Client: The target is a bacterial DUF433 domain-containing protein: MTLLDRITVNPLQCGGRPCIRGMRIRVSDVLDLLGAGVEVDEILSDYPDLEREDIHAALLWASRYVNHPRLSA

The starting antibody Fv, numbered sequentially along each chain, is: VH: QVQLVQSGAEVKKPGASVKVSCKAFGYTYTAYLLHWVRQAPGQGLEWVGWIIFQNEITKYAQKFQGRVTMTRDTSISTAYMELSRLRSDDTAVYYCARMENTGRVKYLSVWGQGTMVTVSS VL: DIQMTQSPSSVSASVGDRVTIACRASQDIGKRLNWYQQRPGKAPQLLIYAADILQSGVPSRFSGSGSGTDFTLTINSLQPEDFATYYCQQQYFGKWTFGGGTKLEIK

Folding the sequences together gives this model.
Amino acid sequence: MTLLDRITVNPLQCGGRPCIRGMRIRVSDVLDLLGAGVEVDEILSDYPDLEREDIHAALLWASRYVNHPRLSA
Amino acid sequence: QVQLVQSGAEVKKPGASVKVSCKAFGYTYTAYLLHWVRQAPGQGLEWVGWIIFQNEITKYAQKFQGRVTMTRDTSISTAYMELSRLRSDDTAVYYCARMENTGRVKYLSVWGQGTMVTVSS
Amino acid sequence: DIQMTQSPSSVSASVGDRVTIACRASQDIGKRLNWYQQRPGKAPQLLIYAADILQSGVPSRFSGSGSGTDFTLTINSLQPEDFATYYCQQQYFGKWTFGGGTKLEIK
Repeated sequence: MTLLDRITVNPLQCGGRPCIRGMRIRVSDVLDLLGAGVEVDEILSDYPDLEREDIHAALLWASRYVNHPRLSA
Repeated sequence: QVQLVQSGAEVKKPGASVKVSCKAFGYTYTAYLLHWVRQAPGQGLEWVGWIIFQNEITKYAQKFQGRVTMTRDTSISTAYMELSRLRSDDTAVYYCARMENTGRVKYLSVWGQGTMVTVSS
Repeated sequence: DIQMTQSPSSVSASVGDRVTIACRASQDIGKRLNWYQQRPGKAPQLLIYAADILQSGVPSRFSGSGSGTDFTLTINSLQPEDFATYYCQQQYFGKWTFGGGTKLEIK
């Protein structure tokens, strides 16, 4: 399993938003926690089903997303 | 700078609920976490929890888990803390406070004026 | 959870005195410690963050020191406005724990 394989997109879950390994935790939820200043170790303690690699996967996915031209922007 | 203005004092009976509001004024871009802290008369400060204003993600102190709900209304820049099944030992001043995040260190730089909640029969 | 122990619980001092307030954490928190001042009837105000960095606008007579488990707030040459209660607060793992407070009273 590659790092980005941890990011799942399912139209029937999370409103089609990218989520962590089929969970209801969105990539945006992870980013919002980090952006609010919640540390990685605190996130992992508060969300025990998350793994450190999931945090890295969310960041990598977001990096690739922001580098793509937007068709509607 | 940011100011936090809280709702007025409340008097409640045991078993009731209270909802305290905290309205933010000024630039709030860096204030994603809003904390609630209480202080019983003659006692020290006690952390209740925090809310991320942008998306309503919350974290509550274990003592309050199941009795506290923190919400917000982004259209009026207002956060709320509701405490249910009130007991006399919930009598306290309740503060909202905005967290400042310098990357490595976090602190509560802006505090509301406090809301006295009195629980008595 | 990390317990924070402040000592003393109260201090009587005179204007011009030097006062030292201690705070001890139950485990190593690095420099993740803040100090707050609370005047009677007022909300707390930040004095020092990261153990030893003064908040903007805080007079230089205040200083903080320490790392790990043992921390100190020092006030040199007390002024009348310094008579208040002082709280240390740790932020390790995002669960915010305050010390019990130290009340500084005029002698």

Consultant: All structures and outcomes here are computed predictions about the interface, not measurements.

Client: The first round is heavy I57→E + heavy N101→W. I57 rests against target L33, while N101 grazes target A36 and G37. How does this alter the modelled interaction?

Consultant: It is diminished, so the starting design stays the parent sequence. No reliable pose emerges, though a charge beside target L33 is plausibly unwelcome.

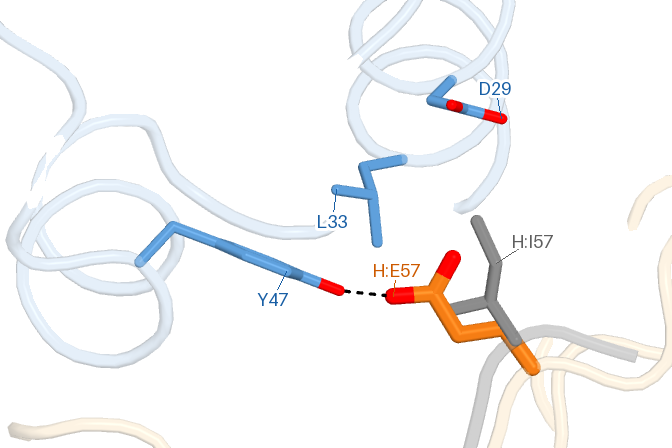
Heavy I57→E near target D29, L33 and Y47, with the old side chain gray, the new orange and target residues blue. Dashes in these pictures mark polar contacts in a single prediction; a bond that most other predictions lack is treated as absent in the text.

Client: Does heavy N101→F + light F93→L weaken predicted binding? N101 skims target A36 and G37, and F93 lies against target D41.

Consultant: No, it is predicted to strengthen it, and this becomes the parent sequence. Heavy F101 settles onto target A36 and G37, while light L93 keeps the D41 contact. Heavy R104 now meets target E39, and heavy K106 leaves target G37 and E39 for a salt bridge with E42. A flat ring probably suits the exposed alanine and glycine, but neither change is isolated.

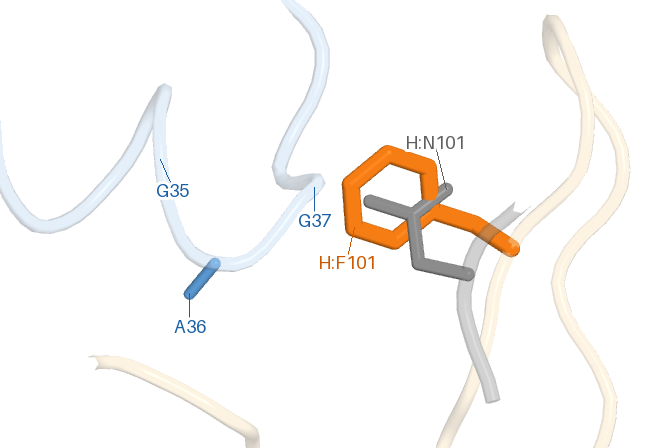
Heavy N101→F beside target G35, A36 and G37.

Client: If we make heavy I52→N + light R32→N, do we lose predicted affinity? I52 touches target L33 and A36, and R32 forms a salt bridge with target E39.

Consultant: Yes, computed affinity falls sharply, with no dependable pose. Giving up both a hydrophobic contact and a charge pair is the likely cost.

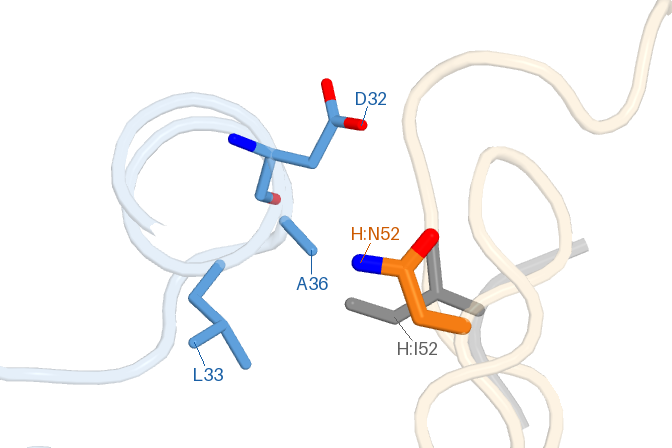
Heavy I52→N, overlaid on the earlier pose, near target D32, L33 and A36.

Client: Take heavy L33→W + heavy K59→T. Heavy L33 contacts target A36, and K59 pairs with target E42 and D46. What happens to the interaction?

Consultant: It is predicted to be greatly diminished. The antibody's placement is uncertain, but tryptophan may crowd the site, and threonine cannot make lysine's salt bridges.

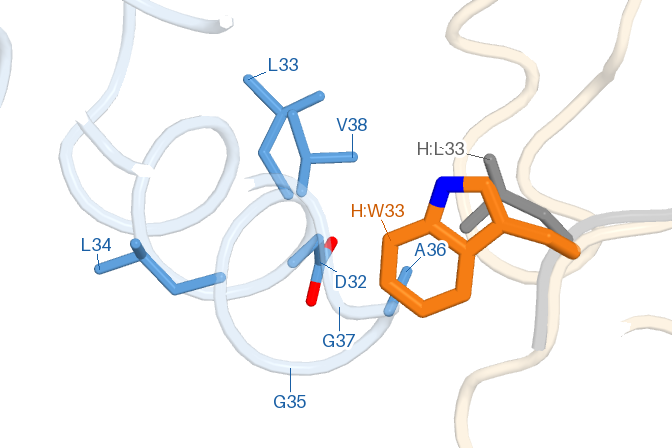
Heavy L33→W, overlaid on the earlier pose, along target D32 through V38.

Client: Does heavy A31→F + heavy I52→K weaken modelled binding? A31 has no consistent partner, while I52 sits against target L33 and A36.

Consultant: Yes, the predicted loss is large, and no trustworthy pose appears. Lysine may suit that nonpolar patch poorly, though the added ring could also interfere.

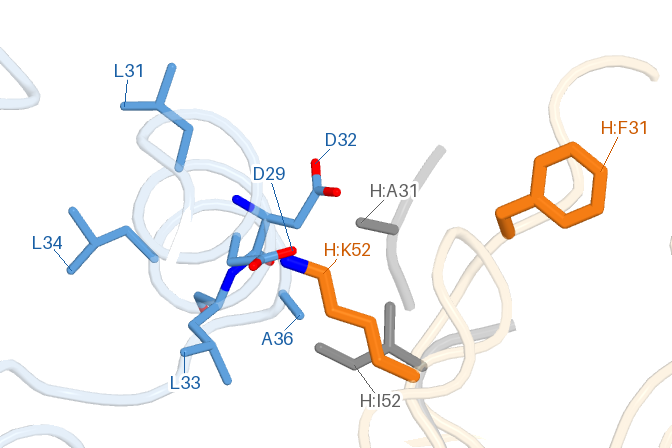
Heavy A31→F + heavy I52→K, overlaid on the earlier pose, near target D32, L33 and A36.

Client: With heavy I57→W + light L93→H, do we lose predicted affinity? I57 touches target D29 and L33, and L93 touches target D41.

Consultant: Yes, it is expected to fall. Heavy W57 keeps its partners and adds target I25 and Y47, and heavy Q54 reaches target D32, but light H93 has no lasting contact. The loss at target D41 may outweigh these gains; more contact need not mean a better fit.

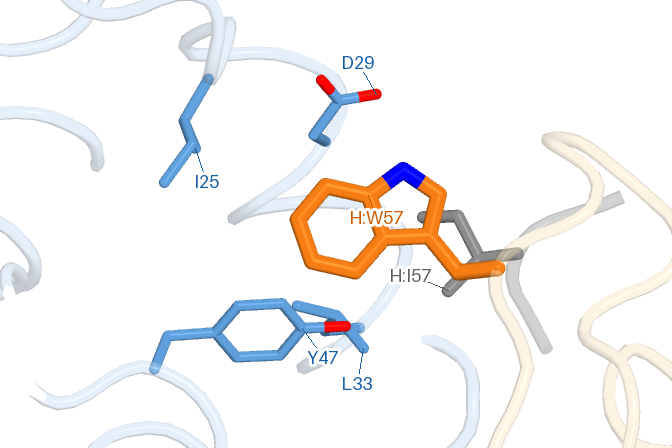
Heavy I57→W among target I25, D29, L33 and Y47.

Client: Consider heavy F101→I + light G94→E. F101 covers target A36 and G37, and G94 brushes target E42. How does the interaction respond?

Consultant: It is much diminished in the prediction, without a credible pose. Branched isoleucine may not replace the flat ring, and glutamate could repel target E42.

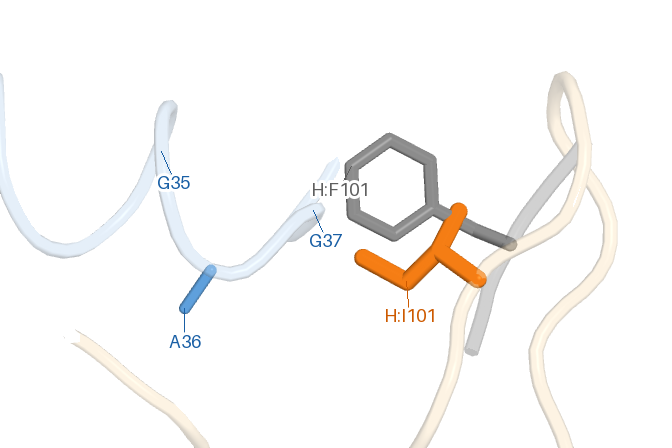
Heavy F101→I beside target G35, A36 and G37.

Client: Does heavy I57→L + heavy F101→N weaken computed binding? I57 meets target D29 and L33, and F101 meets target A36 and G37.

Consultant: Yes, it is predicted to. Heavy L57 retains only target L33, and heavy N101 scarcely reaches target G37. Heavy K106 returns from target E42 to G37 and E39, which heavy R104 releases. This reversal suggests that the ring influences the neighbouring loop contacts, although the leucine may share the blame.

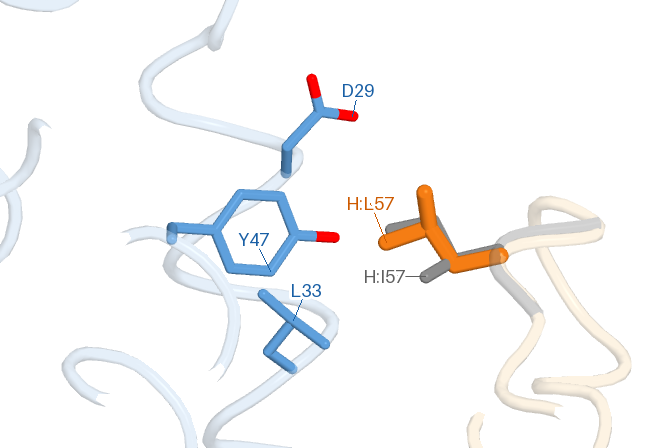
Heavy I57→L near target D29, L33 and Y47.

Client: If we make heavy K59→Q + heavy F101→Y, does predicted affinity drop? K59 bridges target E42 and D46, and F101 lies over target A36 and G37.

Consultant: Yes, it drops steeply in the prediction, leaving the pose unresolved. Neutral glutamine probably serves those acids poorly, and any cost of tyrosine's hydroxyl cannot be separated from that.

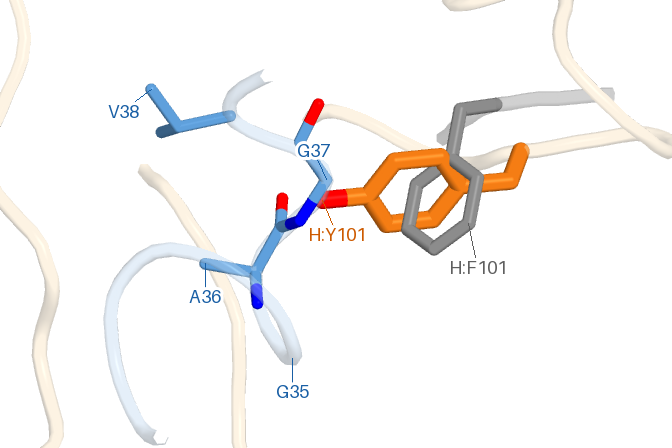
Heavy F101→Y, overlaid on the earlier pose, near target G35 through V38.

Client: Next is heavy W50→L + heavy N55→R. W50 leans on target V38, and N55 hydrogen-bonds to target D32. How is the interaction altered?

Consultant: The modelled interaction is severely diminished, and no pose is convincing. Leucine may underfill the space by target V38, while arginine, despite its complementary charge, may be too long.

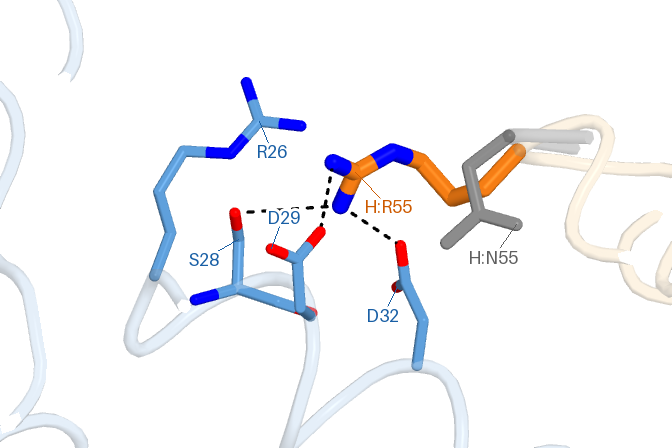
Heavy N55→R near target R26, S28, D29 and D32.

Client: Does heavy A31→M + heavy R104→L weaken predicted binding? A31 lacks a stable contact, and R104 rests against target E39.

Consultant: Yes, computed binding is far weaker. Yet heavy M31 gains target D32 and A36, and heavy L104 still touches target E39. These contacts do not explain the loss.

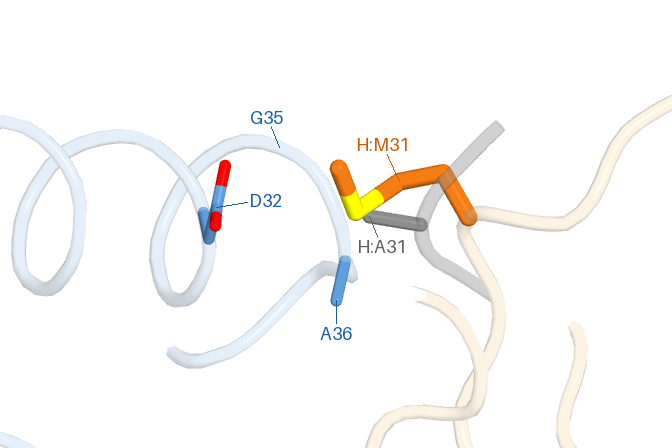
Heavy A31→M beside target D32, G35 and A36.

Client: Would heavy M99→W + light R32→G cost us modelled affinity? M99 just reaches target A36, and R32 pairs with target E39.

Consultant: Yes, predicted affinity falls a long way, with no clear pose. Glycine cannot keep the salt bridge, and tryptophan may be too bulky.

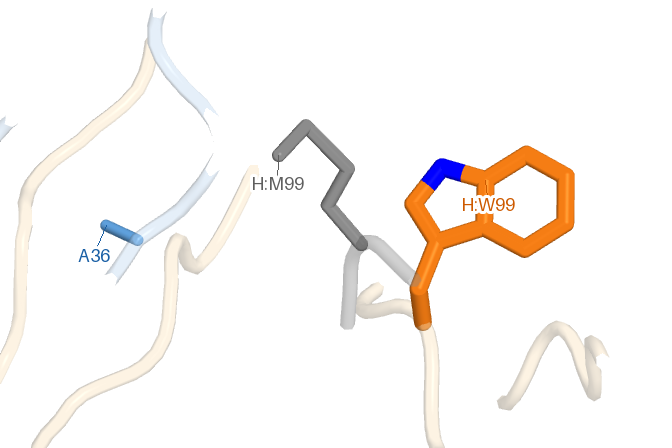
Heavy M99→W, overlaid on the earlier pose, near target A36.

Client: Now heavy I52→L + heavy R104→E. I52 contacts target L33 and A36, and R104 contacts target E39. What does this do to the interaction?

Consultant: The predicted interaction is enhanced, and both changes enter the parent sequence. Heavy L52 lies against target D32 and L33, heavy W50 gains target L33, and heavy K106 adds a salt bridge to target E39. Heavy E104 sits near that same acid, normally a penalty, so the repacking and added bridge may compensate.

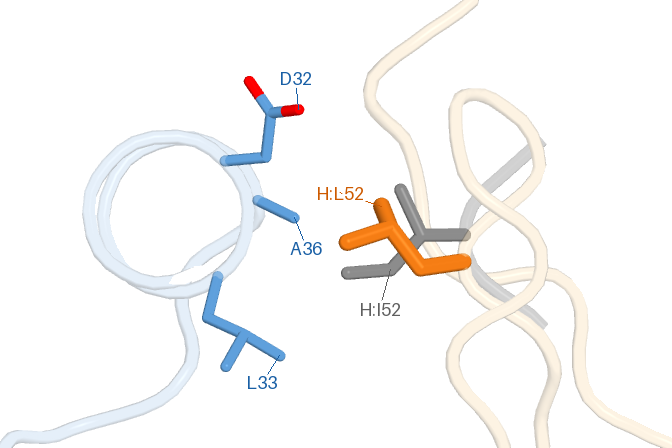
Heavy I52→L beside target D32, L33 and A36.

Client: Does heavy A31→N + light R32→K weaken predicted binding? In this parent sequence, A31 grazes target G35 and A36, and R32 only brushes target E39.

Consultant: No, modelled binding strengthens, and both changes carry forward. Heavy N31 nestles against target D32 and hydrogen-bonds to its backbone, while light K32 forms a salt bridge with target E39. Either could help by turning a marginal contact into a specific polar one.

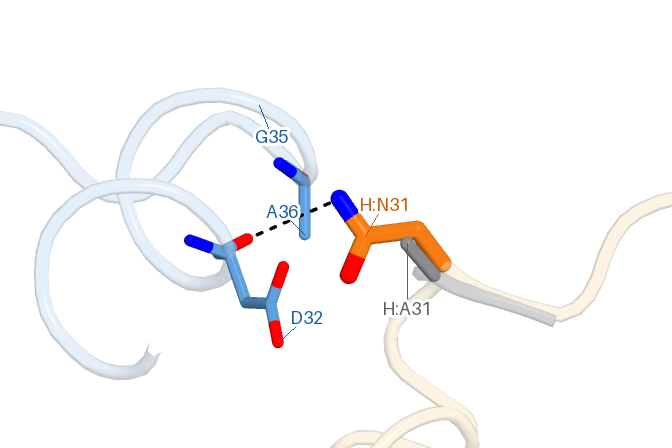
Heavy A31→N near target D32, G35 and A36.

Client: If we make heavy L52→N + light L93→H, do we lose computed affinity? L52 touches target D32 and L33, and L93 touches target D41 and S45.

Consultant: Yes, expected affinity falls heavily, and the pose is unreliable. Both leucines give way to more polar residues, which probably sacrifices useful packing.

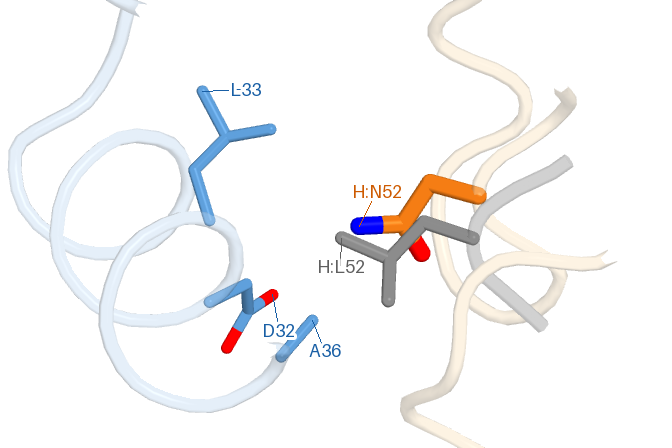
Heavy L52→N beside target D32, L33 and A36.

Client: How does light L93→Y + light G94→E alter the interaction? L93 rests on target D41 and S45, and G94 skims target E42.

Consultant: It is predicted to diminish, so the parent sequence stands. Light Y93 holds no consistent contact, and light E94 presses against target E42. Lost packing and repulsion between the acids are plausible causes.

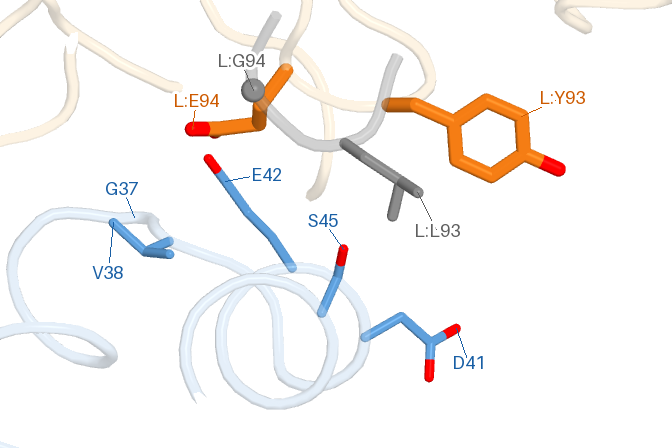
Light L93→Y + light G94→E near target D41, E42 and S45.

Client: Which design comes out best overall?

Consultant: The one carrying heavy A31→N + I52→L + N101→F + R104→E and light R32→K + F93→L. It is predicted to bind far better than the start, with moderate confidence in its interface: VH: QVQLVQSGAEVKKPGASVKVSCKAFGYTYTNYLLHWVRQAPGQGLEWVGWILFQNEITKYAQKFQGRVTMTRDTSISTAYMELSRLRSDDTAVYYCARMEFTGEVKYLSVWGQGTMVTVSS VL: DIQMTQSPSSVSASVGDRVTIACRASQDIGKKLNWYQQRPGKAPQLLIYAADILQSGVPSRFSGSGSGTDFTLTINSLQPEDFATYYCQQQYLGKWTFGGGTKLEIK

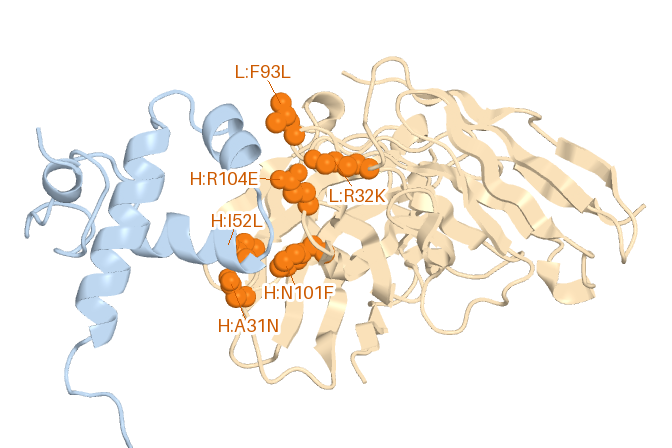
The final complex, with the target pale blue, the binder pale orange and side chains that differ from the start as orange spheres.

Client: What does this target want from a binder?

Consultant: The predictions favor hydrophobic cover over target L33 and A36 through V38, from aliphatic heavy L33, L52 and I57 and aromatic heavy W50 and F101. Around that patch, they favor small amides at heavy 31 and 55 to hydrogen-bond with target D32, and leucine at light 93 against target D41 and S45. Lysines meet the target's acids: heavy K59 for E42 and D46, heavy K106 for E39 and E42, and light K32 for E39. Heavy E104 shows that a nearby like charge can be tolerated.

They disfavor polar residues at heavy 52, losing the positive charge at heavy 59 or light 32, tryptophan at heavy 33 or 99, histidine or tyrosine at light 93, and glutamate at light 94. Because the changes come in pairs, each preference remains an inference.